# Shaping a nanobody against a DUF6596 domain

The target is a DUF6596 domain-containing protein from Micrococcales, and the sequence used here may be just one domain of it. The binding site spans several helices and their neighboring loops.

Target sequence: MLVAELLGDEPEAWGLAALLTFAQSRAPARASEPWPPIQEQDTALWDSRLIRQAEAFLHRAHRLGAPLGRFQLEAAIQSVHGDRKRTGRLDTGRLLQLYDGLIAVAPTQGAVAARAAVLAADK

Starting nanobody: QVQLVESGGGLVQPGGSLRLSCAASGSVSSIYGMGWYRQAPGEQRESVASMTRDGTIKYADSVKGRFTISRDNAKNTVALQMNSLKPEDTAVYYCHAPTWEDDQPTLYWGQGTQVTVSS

Predicted structure:
Amino acid sequence: MLVAELLGDEPEAWGLAALLTFAQSRAPARASEPWPPIQEQDTALWDSRLIRQAEAFLHRAHRLGAPLGRFQLEAAIQSVHGDRKRTGRLDTGRLLQLYDGLIAVAPTQGAVAARAAVLAADK
Amino acid sequence: QVQLVESGGGLVQPGGSLRLSCAASGSVSSIYGMGWYRQAPGEQRESVASMTRDGTIKYADSVKGRFTISRDNAKNTVALQMNSLKPEDTAVYYCHAPTWEDDQPTLYWGQGTQVTVSS
């Protein structure tokens, strides 16, 4: 029984489940000794079934509410990265919109730096 | 693609009222909720009010009892009635809408409308 299915209508609980499932989907890519940034990871090592499961959890969180909480926004950012396995491209416009939301809800130094890195790479 | 257009901002005296409106257009069936954030100069954007597709409403503590969010589903419009306005409510107000498009999460922002509360 999936823990997320027991959480019912708590959107941040579904968001956390998605975020953890995204992390699990990349576990094989983290087994290599230098741990590359997600943007540089070999997507062939990512588990497509877990990515789809994570996106299903995130979709349930999205359907339950706005505003998006911290875990939903973090998971949404991971979903954009995960789509690179399917498309080979990173949608930087979507990332910037999601980072604006994340910084509004949870303004961390890491989130601000990550957004700045996306802007720099987009040039 | 979704476009969000805010209107209704302006200059008002303390204690006054304003009504903001946000109209969504484009692929509006992908919208799961709509709401308002605000950003004062030198500050980070903060949530003000939101409504889910199912009608669940949330407000920031600083605006509870003074602001009311409402929705016109026929026009894909959300409004924010702002009563008893204070100088600290001065900010650019942004409409936002989380969506699910092409099996991917997306978040849209409007361009913002200025609200100034000044004596």

Numbering is sequential along each chain, with no antibody scheme, and every substitution is in the nanobody. All structures and binding effects are model predictions, so experiments could tell a different story.

## Round 1: Y32I/G33R/P105F/L107F

Y32->I/G33->R/P105->F/L107->F gives a large predicted loss against the starting design. In CDR1, Y32 originally hydrogen bonds to target H59, while P105 in CDR3 rests against target L58, A76 and S79. The variant has no reliable pose, so the cause is unclear.

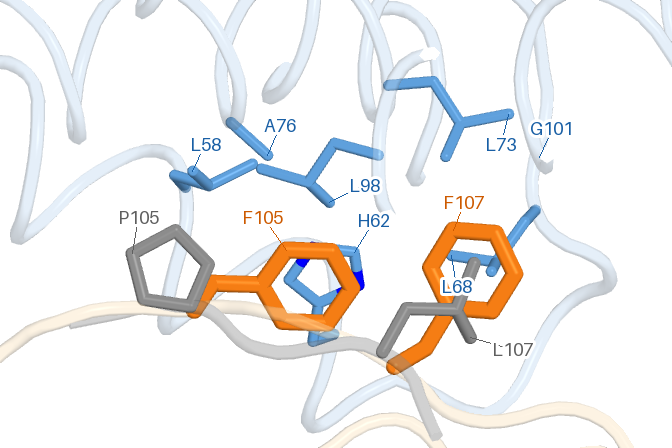
P105->F and L107->F near target L58, L68 and A76, with old side chains gray, new ones orange and target residues blue. Dashes in these pictures mark polar contacts in a single prediction; the text counts only contacts that most of the models share.

## Round 2: P98R

P98->R brings a large predicted gain and becomes the running best. The CDR3 proline lies against target A66 and L68, whereas arginine reaches target H62 and G65. Nanobody R45 and K58 also gain hydrogen bonds to the target backbone, suggesting that the longer side chain helps reseat the wider interface.

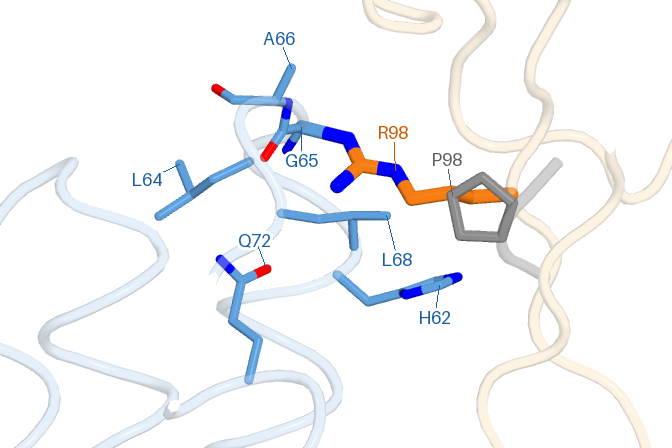
P98->R with target H62, G65, A66 and L68.

## Round 3: H96Y

H96->Y produces a predicted loss. Tyrosine packs against target L68, which this CDR3 histidine only grazes, but the new backbone bonds from nanobody R45 and K58 disappear. The bigger ring may improve local contact at the expense of the overall fit.

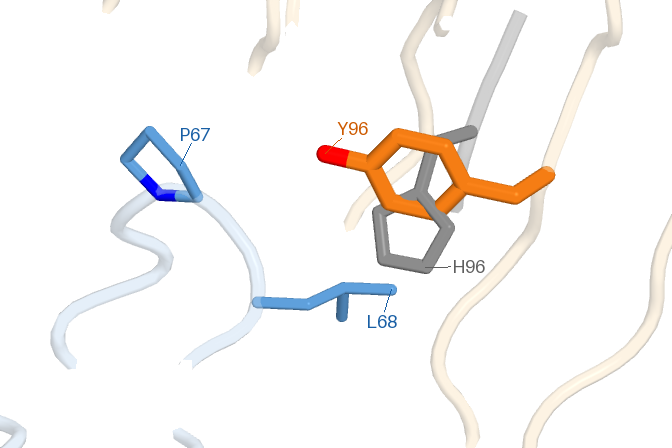
H96->Y beside target P67 and L68.

## Round 4: R98M

With R98->M, the result is a large predicted loss. Methionine keeps contact with target H62 but trades target G65 for L68, and nanobody Y32 loses its bond to target H59. Length alone apparently cannot replace arginine, and a polar tip may suit this loop better.

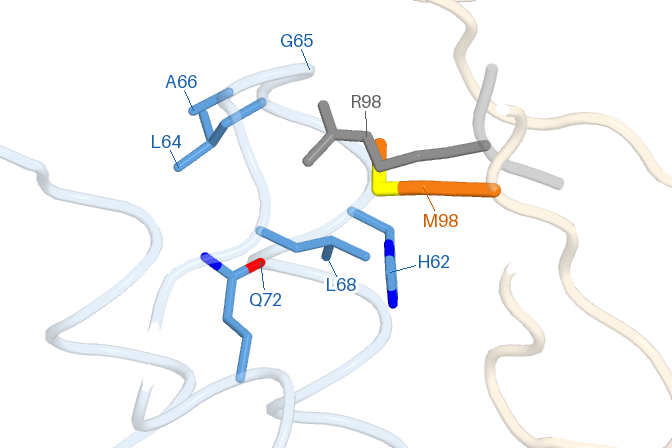
R98->M with target H62, G65 and L68.

## Round 5: S50Y/W100Y/L107E

S50->Y/W100->Y/L107->E leads to a large predicted loss, with no dependable pose. In the running best, CDR3's W100 covers target L58, H59 and H62, and L107 meets target L68 and L98. A charge among those leucines could be costly, though the smaller ring at 100 or the added CDR2 bulk at 50 could also matter.

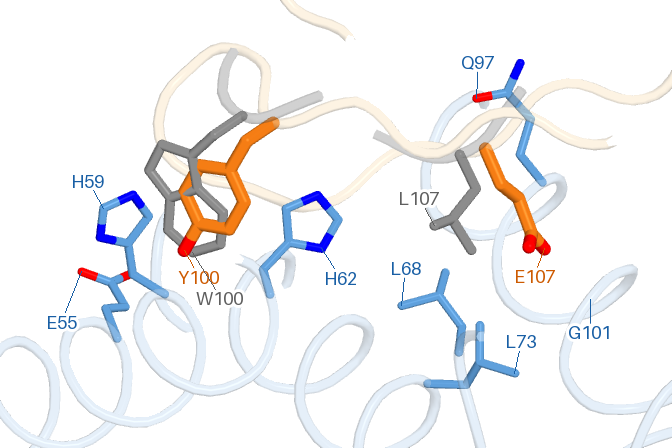
W100->Y and L107->E near target H59, H62 and L68.

## Round 6: H96R/R98K/T99I

For H96->R/R98->K/T99->I, the outcome is a large predicted loss. These CDR3 positions face the target stretch from H62 to L68, where T99's backbone bonds to target H62. Lysine preserves the charge at 98, but the model cannot place the variant convincingly, leaving the cause open.

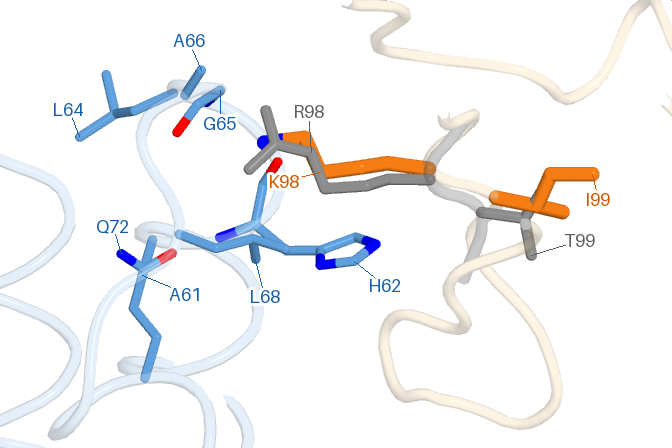
R98->K and T99->I laid onto the earlier design's pose, near target H62 and G65.

## Round 7: P105Y

P105->Y leaves predicted binding about level, so proline stays. Tyrosine keeps proline's contacts, reaches target L68, and hydrogen bonds to target Q72 and the backbone of target H62. Meanwhile, nanobody Y32 and T99 lose hydrogen bonds, which may cancel the benefit.

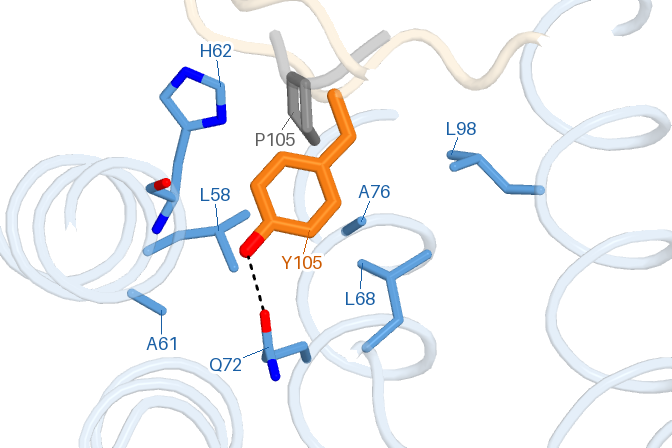
P105->Y among target L58, H62, L68, Q72 and A76.

## Round 8: Y32K/K58R/D103Q/Q104Y

Y32->K/K58->R/D103->Q/Q104->Y comes out as a large predicted loss. Tyrosine at CDR3 position 104 spreads over target V80 and D83 but gives up glutamine's hydrogen bonds to target S79. K32 and R58 likewise lack their predecessors' bonds to target H59 and A66, while Q103 packs against target E55. Trading polar contacts for packing may explain the drop.

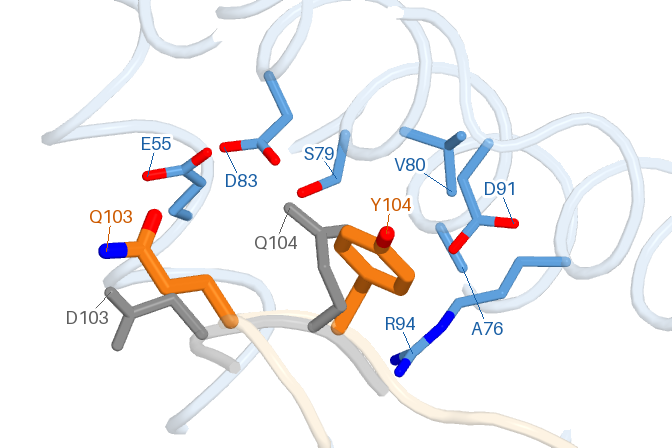
Q104->Y and D103->Q with target E55, S79, V80 and D83.

## Round 9: Y32L/S50I/T52L

A large predicted loss follows Y32->L/S50->I/T52->L. In CDR2, I50 and L52 now pack against target A66 and G65, while L32 only brushes the helix that tyrosine bonded to. Greasy side chains may be poor partners for the loop's polar backbone, although none is tested alone.

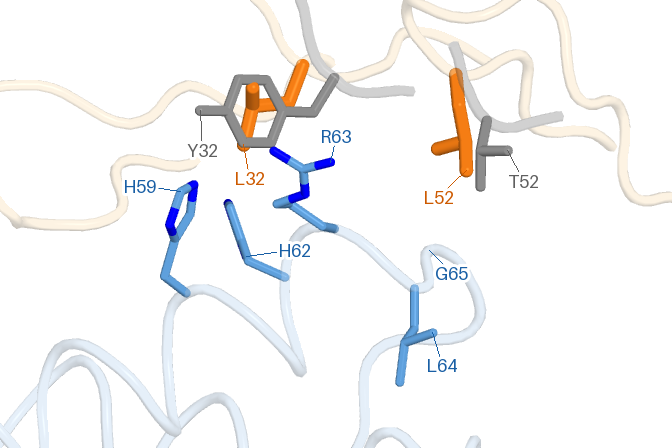
Y32->L and T52->L near target H59, H62, R63 and G65.

## Round 10: K58M/W100Q/Q104H

K58->M/W100->Q/Q104->H registers a large predicted loss. Glutamine retains almost none of tryptophan's packing on target L58, H59 and H62, and methionine cannot make lysine's bond to target A66. H104 does bond to target S79 and D83, so the missing indole surface is a plausible contributor.

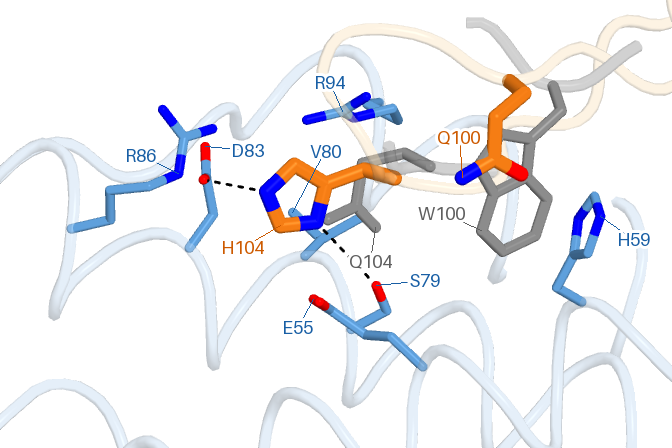
Q104->H and W100->Q with target H59, S79 and D83.

## Round 11: Y32G/Q104K/T106N/L107I

Y32->G/Q104->K/T106->N/L107->I makes no clear predicted difference and is not kept. K104 forms a salt bridge with target D83 but sits near the like charges of target R86 and R94. N106 bonds to target Q97 instead of R94, and I107 stays against target L68. Glycine sheds nearly all of Y32's contacts, suggesting that the ring is dispensable in this combination.

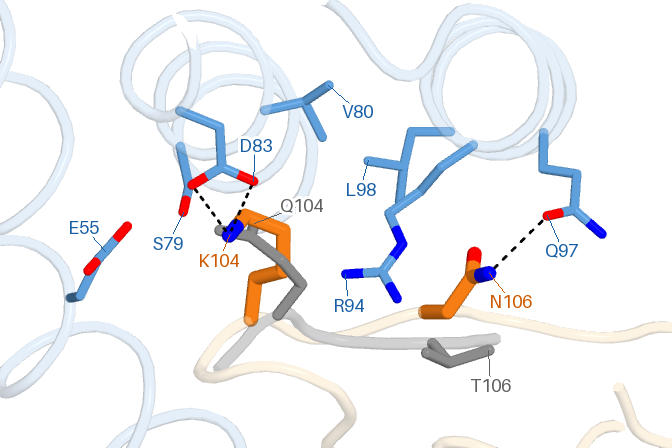
Q104->K and T106->N with target D83, R94 and Q97.

## Round 12: Y32N/T56I/K58H/P105L

Y32->N/T56->I/K58->H/P105->L earns a predicted gain, and all four carry forward. N32 bonds to the backbone of target H62, H58 packs against target P67, and L105 keeps proline's contact with target A76. Position 56 makes no lasting contact before or after. Nanobody R98 also gains a backbone partner in target A66, so a better fit along the loop may be responsible.

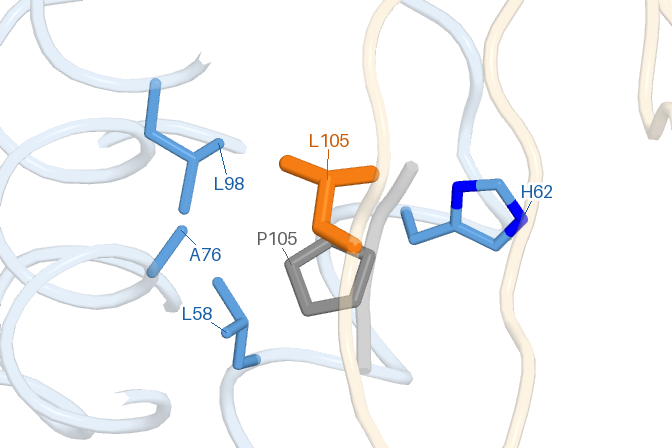
P105->L with target L58, H62, A76 and L98.

## Round 13: N32R/H58K/D103R/L107D

Against the new running best, N32->R/H58->K/D103->R/L107->D shows a large predicted loss. No trustworthy pose emerges, and the contacts of N32 and H58 with target H62 and P67 cannot be followed. As in round 5, an acid replaces a leucine that sits among target leucines, making position 107 a suspect.

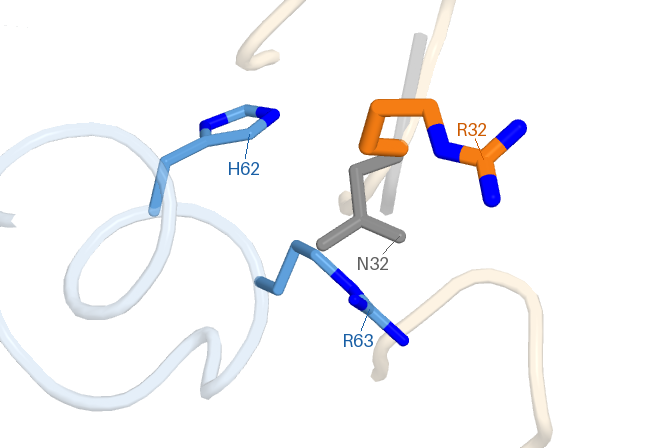
N32->R laid onto the earlier design's pose, beside target H62 and R63.

## Round 14: N32V/R98G/T106V

N32->V/R98->G/T106->V results in a large predicted loss. It removes side chains that hydrogen bond to target R94 and the backbone of target H62, G65 and A66. Losing them together could undo the interface, but the pose is too uncertain to say.

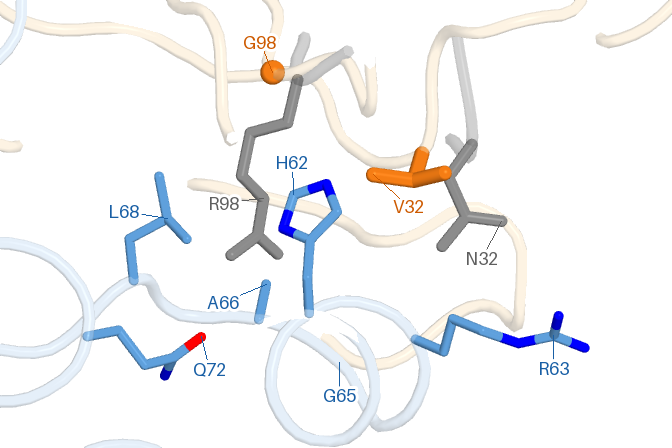
R98->G and N32->V near target H62, G65 and A66.

## Round 15: T99S/D103R/T106D

T99->S/D103->R/T106->D delivers a predicted gain and becomes the running best. Arginine at 103 turns a like-charge encounter with target E55 into a salt bridge, despite nearby target R52 and R86. D106 replaces threonine's hydrogen bond to target R94 with another salt bridge, and nanobody D102 now pairs with target R86. S99, like threonine, only skims target H62. Better charge matching is the likely explanation, though the credit is shared.

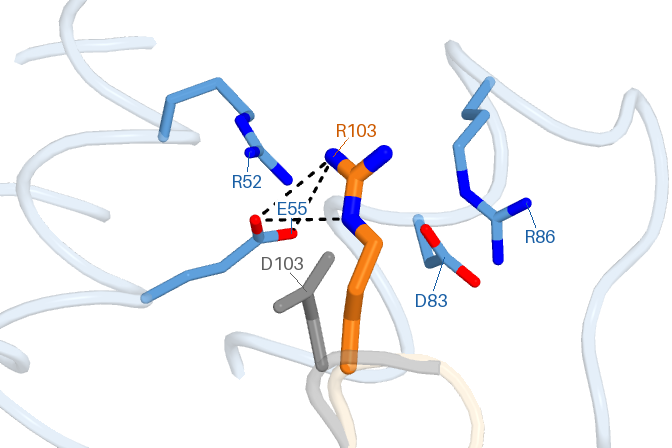
D103->R among target R52, E55, D83 and R86.

## Round 16: H96Q/R98N/L107I/Y108D

With H96->Q/R98->N/L107->I/Y108->D, predicted binding is essentially unchanged, and the running best stands. N98 and I107 still touch target L68, Q96 loosens from it, and position 108 stays clear of the target. Arginine's bonds to target G65 and A66 vanish, but nanobody N32 bonds to the backbone of target H62 and R63, perhaps compensating.

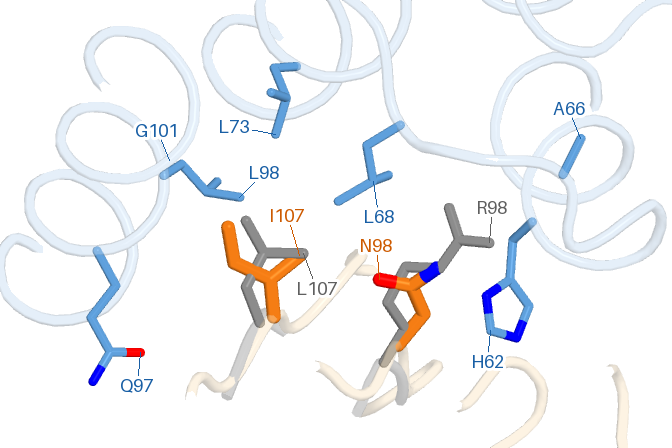
L107->I and R98->N with target A66, L68 and L98.

## What this target wants

The best design comes from round 15 and carries Y32->N/T56->I/K58->H/P98->R/T99->S/D103->R/P105->L/T106->D. It represents a large predicted gain over the start, with a confidently modelled interface.

Best design: QVQLVESGGGLVQPGGSLRLSCAASGSVSSINGMGWYRQAPGEQRESVASMTRDGIIHYADSVKGRFTISRDNAKNTVALQMNSLKPEDTAVYYCHARSWEDRQLDLYWGQGTQVTVSS

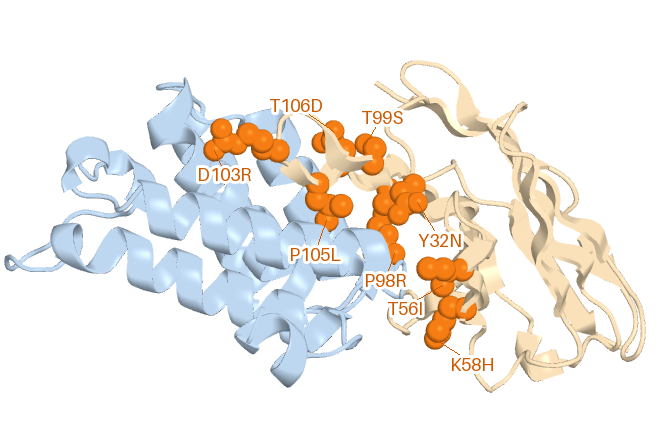
The whole final complex, with the target pale blue, the nanobody pale orange and side chains that differ from the start as orange spheres.

CDR3 carries most of the interface, supported by framework Y37, Q44 and R45 around target L68, A104 and V105. The predictions favor a polar side chain at nanobody position 98, facing the target's G65–L68 loop. Arginine is the only substitution to give a gain on its own, though asparagine holds level in combination.

Evidence elsewhere comes mostly from grouped substitutions. It favors tryptophan at 100 against target L58, H59 and H62, and leucine or isoleucine at 107 against target L68. Position 105 accepts proline, leucine or tyrosine, while N32 and H58 suit the loop end of the site. At the charged end, the predictions favor R103 facing target E55, D106 facing target R94, and a flexible polar residue such as Q104 beside target S79.

The clearest things to avoid are tyrosine at 96 and methionine at 98. Acids at 107, rings at 104, bulk at 50 and replacements for W100 appear only in combinations with large predicted losses. Extra contact alone is a poor guide, since the predictions favor it only when the rest of the interface holds.